User: A phenylalanine on a loop stands out in this site on the addiction module toxin RelE. How do substitutions in a 93-residue minibinder change its fit there?

The target sequence: MAYKINYKKSVTKDLNKIDKKQCKRLLNKIEKELSLFPEKGKELVGNFKGLFSYRSGDYRVIYSILADNNILILRVVHRKEVYK

The starting binder: SKDRKEVRKILKQILKTIKELIKVVEKDPKEGKKLKQKLLKLAKKLDKKMGEAGIISENAVILRTMIEWMVEHEISTRAAAQDLEKEAKAALN

Co-folded model of the target and the binder:
């Protein structure tokens, strides 16, 4: 049974920072994988139940699983490993 | 780097505010709400400064998302505030 994928308005800003081809691939992967496998991501620390982090290539997707088989995408961020 | 020092300064302010929240969140709802709003404001300031400086931090994004989640869902447990502390410390590393 597939989950409905919803995007928080803040995600529009996040996606605008991404190359258009990469953005399309990422969105397709989110729509395909998370709708079928909503718990594929790792749940963040247990006191924030329902908040998940999913890694897709160079991107991290933060999302929540809501009632009635809904997923809300909260943030998308490029994974950069070096900050020094 | 001046920009990295400024980002770290904001993160330290966030951590200090989280430590205050841990002390009051379960016993003083009005003060807890004020501190959560202060955290949200600091997290937005952090995001703005990082964007201006071209600095990317996964831990900082996770931290901001947790703060927003805590405010939106009115989470008022000490355990959740302690999880914020752990994430803030990770972002400072």
């Amino acid at each position: 049974m597939a989950y409905k994928i919803n995007y928080k308005k803040s995600v529009t800003k996040d996606l605008n920072k991404i190359d258009k081809k990469q953005c399309k691939r990422l969105l397709n992967k989110i729509e395909k994988e998370l709708s079928l496998f909503p718990e594929k991501g790792k749940e963040l620390v247990g006191n924030f139940k329902g908040l998940f982090s999913y890694r897709s290539g160079d991107y991290r997707v933060i999302y929540s699983i809501l009632a009635d088989n809904n997923i809300l995408i909260l943030r998308v961020v490029h994974r950069k490993e070096v900050y020094k | 780097s001046k920009d990295r020092k400024e980002v770290r300064k904001i993160l330290k302010q966030i951590l200090k505010t989280i430590k205050e929240l841990i002390k009051v969140v379960e016993k003083d709802p009005k003060e807890g709400k004020k501190l959560k709003q202060k955290l949200l404001k600091l997290a937005k300031k952090l995001d703005k400064k990082m964007g201006e400086a071209g600095i990317i931090s996964e831990n900082a994004v996770i931290l901001r998302t947790m703060i927003e989640w805590m405010v939106e869902h009115e989470i008022s447990t000490r355990a959740a505030a302690q999880d914020l502390e752990k994430e803030a410390k990770a972002a400072l590393n």

Advisor: All structures and effects on binding described here are computed by a prediction model, and none is measured in a laboratory. The binder starts with helices 3 and 4 gathered around that phenylalanine, target Phe48, while helix 3 also lies across the target's strands. Each variant is compared with the parent sequence, meaning the best design up to that point.

User: What does p.Trp69Thr do? In helix 3, the binder's tryptophan rests against target Phe48, Gly50, Leu51, Ser64 and Leu74.

Advisor: The variant ranks worse, so the starting design remains the parent sequence. The prediction cannot place this binder reliably. Threonine is probably too small to cover the surface that the indole ring spans.

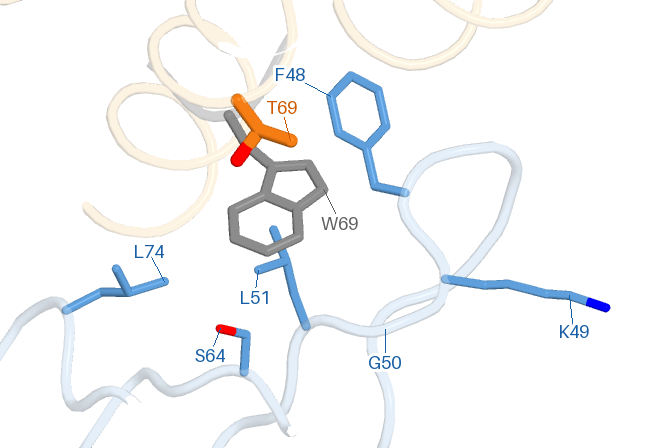
Close-up of p.Trp69Thr, with the old side chain gray, the new one orange, and target residues including Phe48, Leu51 and Leu74 blue. The close-ups each come from a single predicted structure, whose polar contacts are dashed; the text goes by what most predictions agree on, which may be fewer bonds.

User: What about p.Asp83His in helix 4? The aspartate touches target Val45, Asn47 and Phe48, and hydrogen bonds to Asn47.

Advisor: Predicted binding is essentially unchanged, and the substitution is not kept. Histidine still meets Val45 and Phe48 but loses Asn47, while binder Arg4 and Ile55 lose contact with target Tyr83. The contacts do not explain why these losses cost so little.

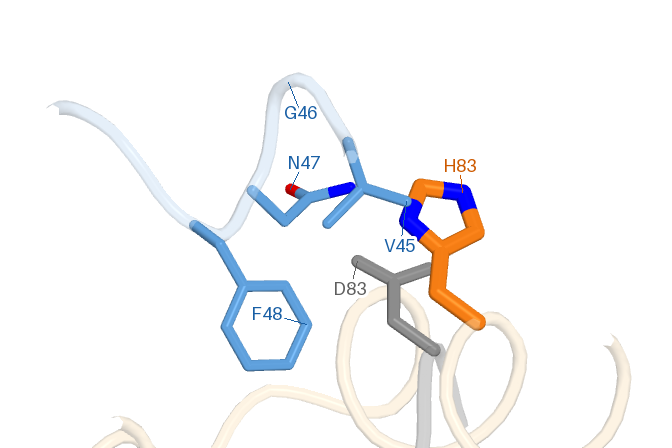
Close-up of p.Asp83His with target Val45, Gly46, Asn47 and Phe48.

User: Binder Ser57 sits in the loop before helix 3, against target Tyr83. How does p.Ser57Asp fare?

Advisor: The modelled interaction gets weaker, and serine stays. No dependable arrangement of the complex emerges, so the cause is uncertain. This loop may accommodate a small neutral hydroxyl more easily than a charged carboxylate.

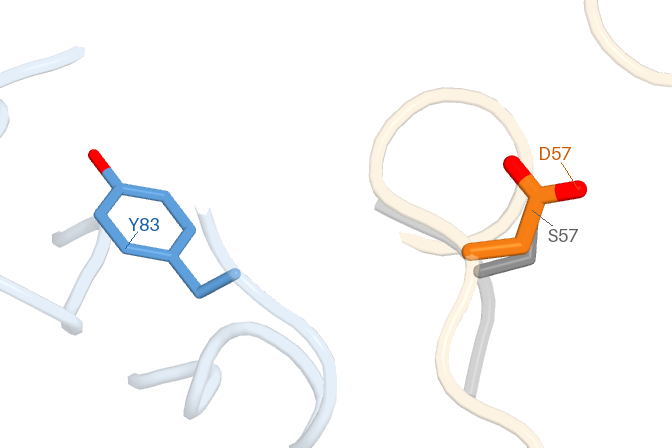
Close-up of p.Ser57Asp with target Tyr83.

User: And p.Val61Thr? That helix 3 valine lies against Arg75 and Val77 on a target strand.

Advisor: This variant ranks better and becomes the parent sequence. Threonine keeps both neighbours, and new contacts appear elsewhere: binder Ile62 with target Leu44, binder Met66 with target Val45, and binder Met70 with target Phe48. Threonine has nearly the shape of valine, and its hydroxyl may suit the polar surroundings of an arginine, letting the helix settle more closely.

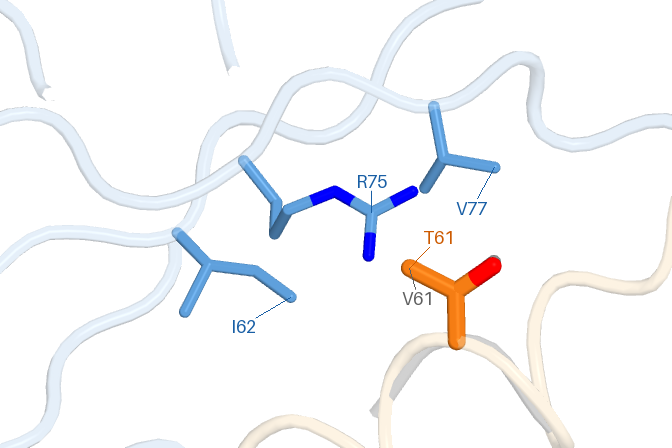
Close-up of p.Val61Thr with target Ile62, Arg75 and Val77.

User: Binder Trp69 now adds a hydrogen bond to the backbone of target Lys49 to its earlier contacts. What happens with p.Trp69Phe?

Advisor: It is predicted to diminish binding, so tryptophan stays. Phenylalanine reaches only target Leu51, and binder Thr65 shifts from target Leu51 to Leu74. Being aromatic is apparently not enough, since the smaller ring covers less surface and has no NH to offer the backbone.

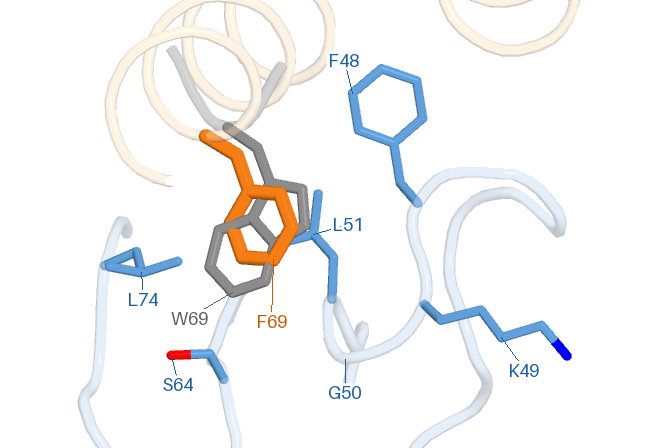
Close-up of p.Trp69Phe with target residues including Phe48, Lys49 and Leu51.

User: Next door in helix 3, Met70 touches target Phe48. What comes of p.Met70Tyr?

Advisor: The variant ranks worse and is set aside. Its position on the target is too uncertain for contacts to be read. A rigid, bulky ring may not fit where flexible methionine can bend around Phe48.

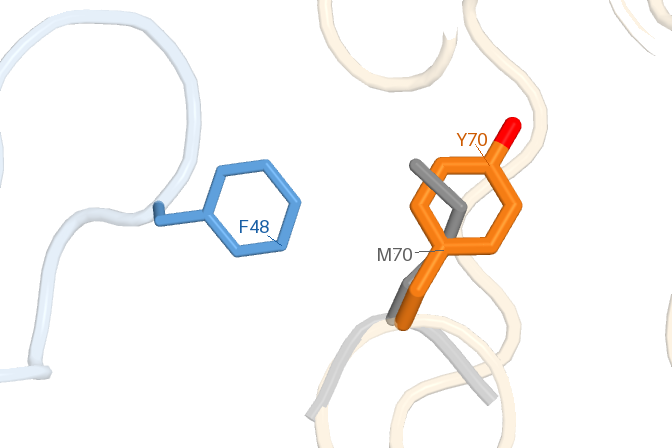
Close-up of p.Met70Tyr with target Phe48.

User: How about p.Met66Leu? This helix 3 methionine contacts target Val45 and Phe48.

Advisor: The modelled interaction gets stronger, and Leu66 joins Thr61 in the parent sequence. Leucine holds the same partners, although binder Thr65 loses contact with target Leu51 and Ile62. It plausibly fills this hydrophobic spot with less flexibility to give up than methionine.

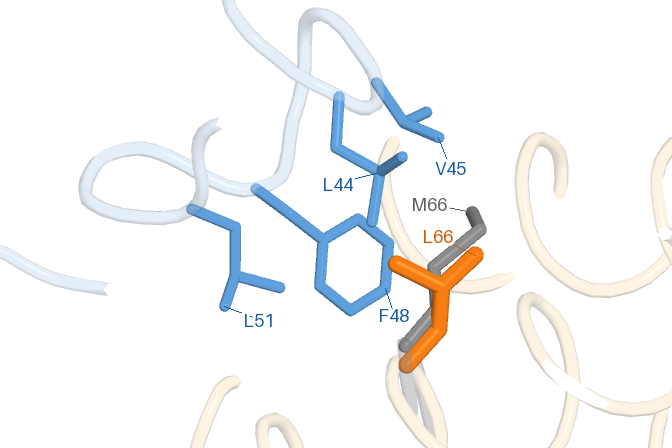
Close-up of p.Met66Leu with target Leu44, Val45, Phe48 and Leu51.

User: In helix 1, binder Arg4 leans on target Tyr83. What does reversing its charge with p.Arg4Glu do?

Advisor: It ranks worse, and arginine is retained. Glutamate still touches Tyr83, so the contacts alone give no explanation. One possibility is that the electron-rich tyrosine ring prefers a positive neighbour.

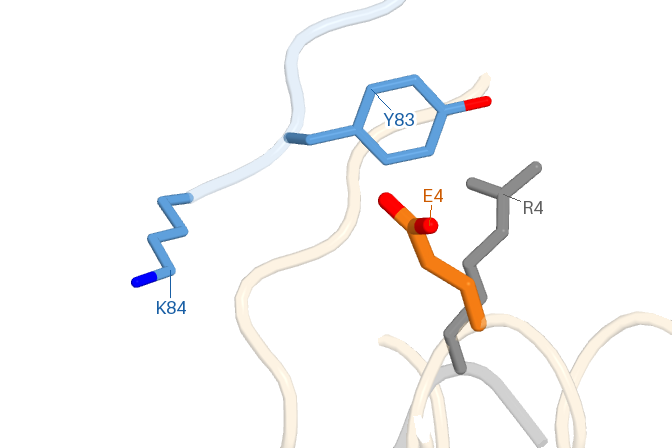
Close-up of p.Arg4Glu with target Tyr83 and Lys84.

User: Binder Glu58, in helix 3, lies against target Arg60, Val77 and Arg79 and forms a salt bridge with Arg60. What about p.Glu58Ile?

Advisor: Predicted binding diminishes sharply, and the parent sequence stands. Isoleucine touches the same residues but cannot form the salt bridge. The likely cost is a hydrocarbon side chain sitting between arginines with nothing to balance their charge.

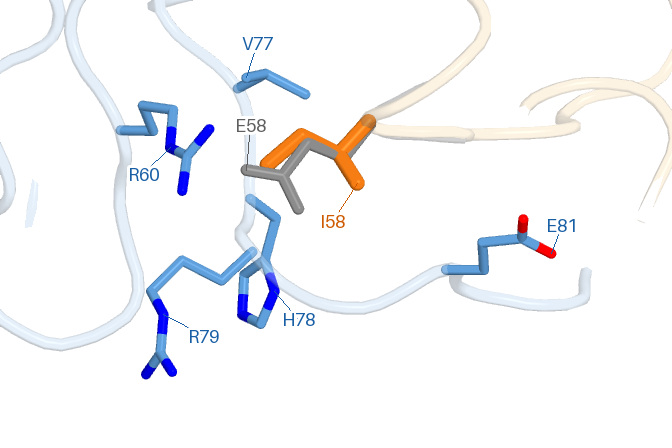
Close-up of p.Glu58Ile with target residues including Arg60, Val77 and Arg79.

User: With Leu66 in place, how does p.Trp69Phe fare? The tryptophan still spans target Phe48, Gly50, Leu51, Ser64 and Leu74 and bonds to the Lys49 backbone.

Advisor: Again the modelled interaction gets weaker, and Trp69 remains. Phenylalanine is left with only target Leu51, which suggests that the nearby leucine does not make up for the indole's reach and hydrogen bond.

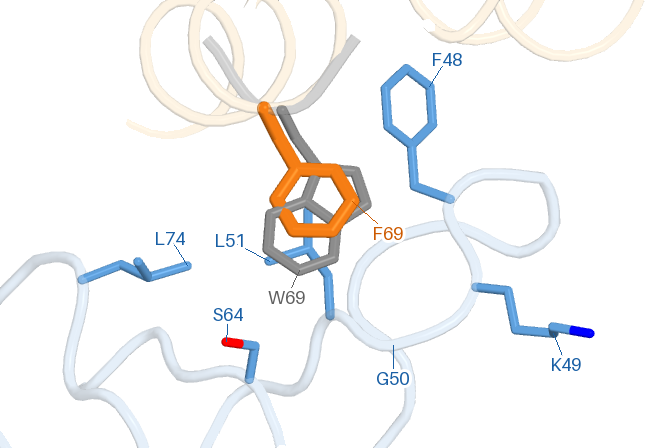
Close-up of p.Trp69Phe with target residues including Lys49, Leu51, Ser64 and Leu74.

User: Glu68 in binder helix 3 only grazes target Lys8. What is the effect of p.Glu68Asp?

Advisor: It is predicted to boost binding and is carried forward. The shorter aspartate has no consistent contact with the target, and a salt bridge between binder Asp47 and target Arg75 disappears. These contact changes do not account for the gain.

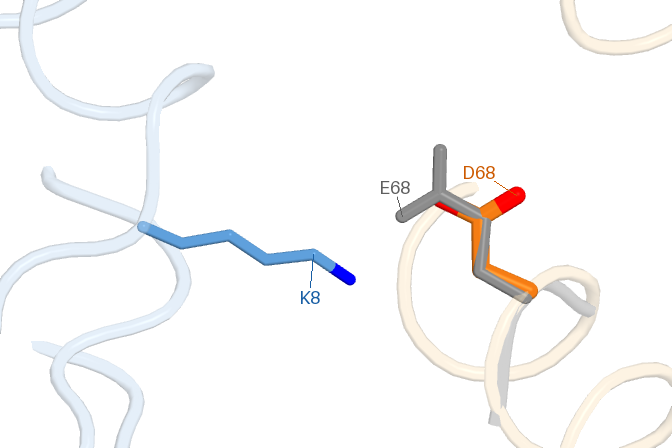
Close-up of p.Glu68Asp with target Lys8.

User: And the same shortening in p.Glu58Asp? In this parent sequence, the glutamate touches target Arg60 and Arg79 and keeps its salt bridge to Arg60.

Advisor: That variant ranks far worse and is dropped. Aspartate merely brushes target Val77, His78 and Arg79, the salt bridge is gone, and binder Ile56 loses target Val82. A negative charge seems to help only on a side chain long enough to reach Arg60.

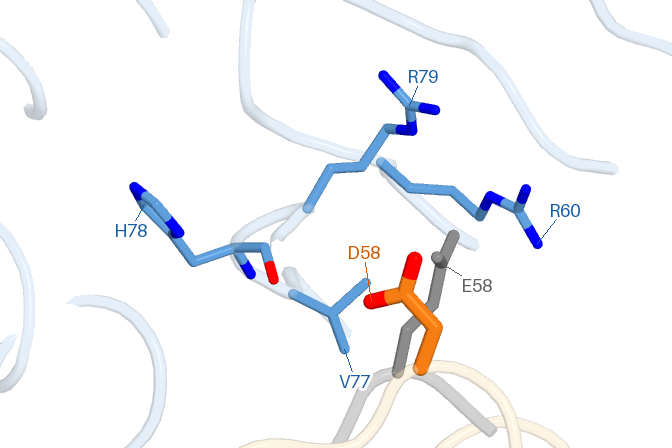
Close-up of p.Glu58Asp with target Arg60, Val77, His78 and Arg79.

User: What if p.Glu58Lys replaces that glutamate beside target Arg60 and Arg79?

Advisor: The modelled interaction gets much weaker, so Glu58 stays. The prediction finds no trustworthy placement for the binder. Lysine has the length, but its positive charge is probably repelled by the arginines.

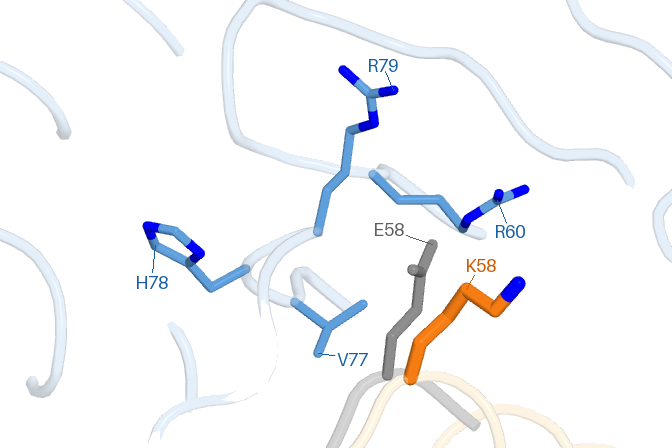
Close-up of p.Glu58Lys, laid onto the earlier design's pose, with target Arg60, Val77, His78 and Arg79.

User: Binder Thr61 still sits against target Arg75 and Val77. How does p.Thr61Leu do?

Advisor: It ranks far worse, and threonine is kept. No reliable complex is predicted. Since valine and threonine both fit here, the position likely calls for a compact side chain, and the longer leucine may push helix 3 away from the strand.

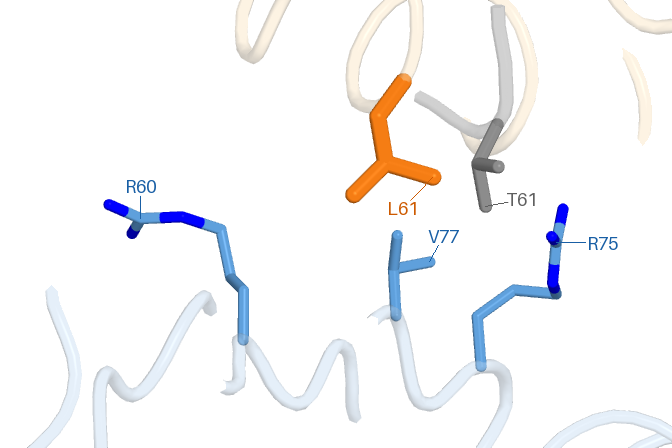
Close-up of p.Thr61Leu with target Arg60, Arg75 and Val77.

User: Gly51, in binder helix 2, has no lasting contact with the target. What follows from p.Gly51Asp?

Advisor: The modelled interaction gets stronger, and this variant becomes the parent sequence. Aspartate forms salt bridges with Lys13 and Lys17 on a target helix. The gain probably comes from pairing with these positive charges, though replacing glycine may also steady the binder's helix.

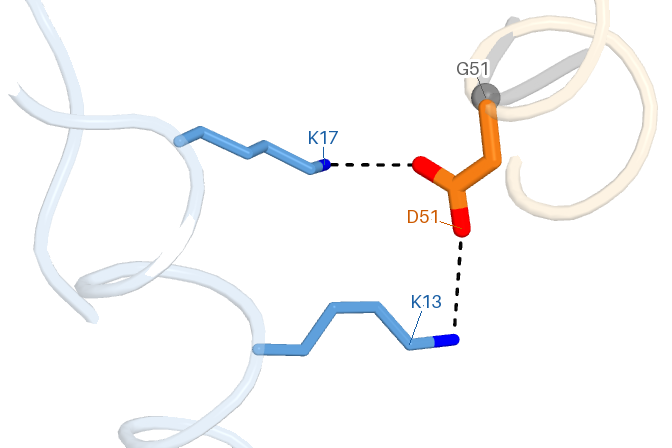
Close-up of p.Gly51Asp with target Lys13 and Lys17.

User: What about p.Leu66Ser, where the helix 3 leucine meets target Val45 and Phe48?

Advisor: It is predicted to diminish binding greatly, so leucine stays. Serine touches only Phe48. Elsewhere, binder Asp83 loses Phe48, while binder Thr65 gains target Ile62 and binder Glu87 gains target Val45. A small polar side chain presumably leaves a gap in the hydrophobic cluster that methionine or leucine can fill.

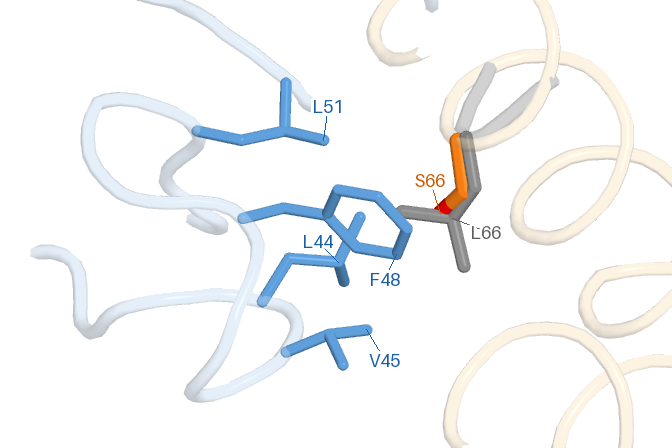
Close-up of p.Leu66Ser with target Leu44, Val45, Phe48 and Leu51.

User: Which design comes out best overall?

Advisor: The one carrying p.Gly51Asp, p.Val61Thr, p.Met66Leu and p.Glu68Asp, which ranks far better than the start and has a confidently predicted interface.

Its sequence: SKDRKEVRKILKQILKTIKELIKVVEKDPKEGKKLKQKLLKLAKKLDKKMDEAGIISENATILRTLIDWMVEHEISTRAAAQDLEKEAKAALN

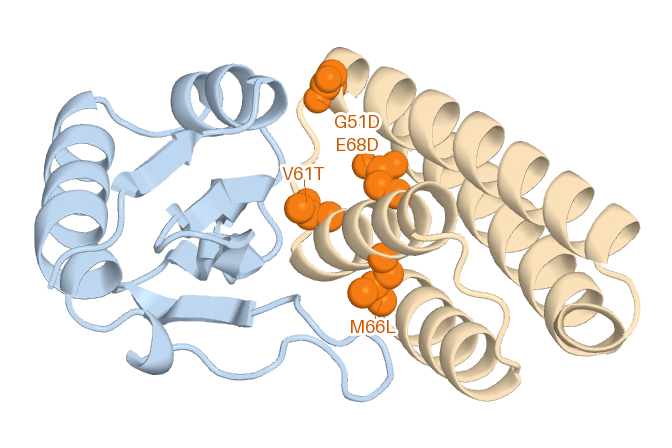
The whole final complex, with the target pale blue, the binder pale orange, and side chains that differ from the start as orange spheres.

User: What does this target want from a binder?

Advisor: The predictions favor a hydrophobic cradle around target Phe48, built from binder Leu66, Trp69, Met70, Ile75, Ala80 and Leu84. Position 69 does best with tryptophan's broad ring and hydrogen bond donor, 66 with leucine, and 70 with methionine rather than tyrosine.

They also favor acidic side chains that reach the target's basic ones: binder Glu58 for target Arg60, and binder Asp51 for target Lys13 and Lys17. Compact threonine suits binder position 61, against the strand. Binder Asp68 is preferred for unclear reasons, while position 83 accepts histidine as well as aspartate.

The largest predicted losses come from removing, shortening or reversing the charged group at binder position 58, putting leucine at 61, or putting serine at 66. Smaller side chains at 69 and the acidic replacements at 4 and 57 are also best avoided.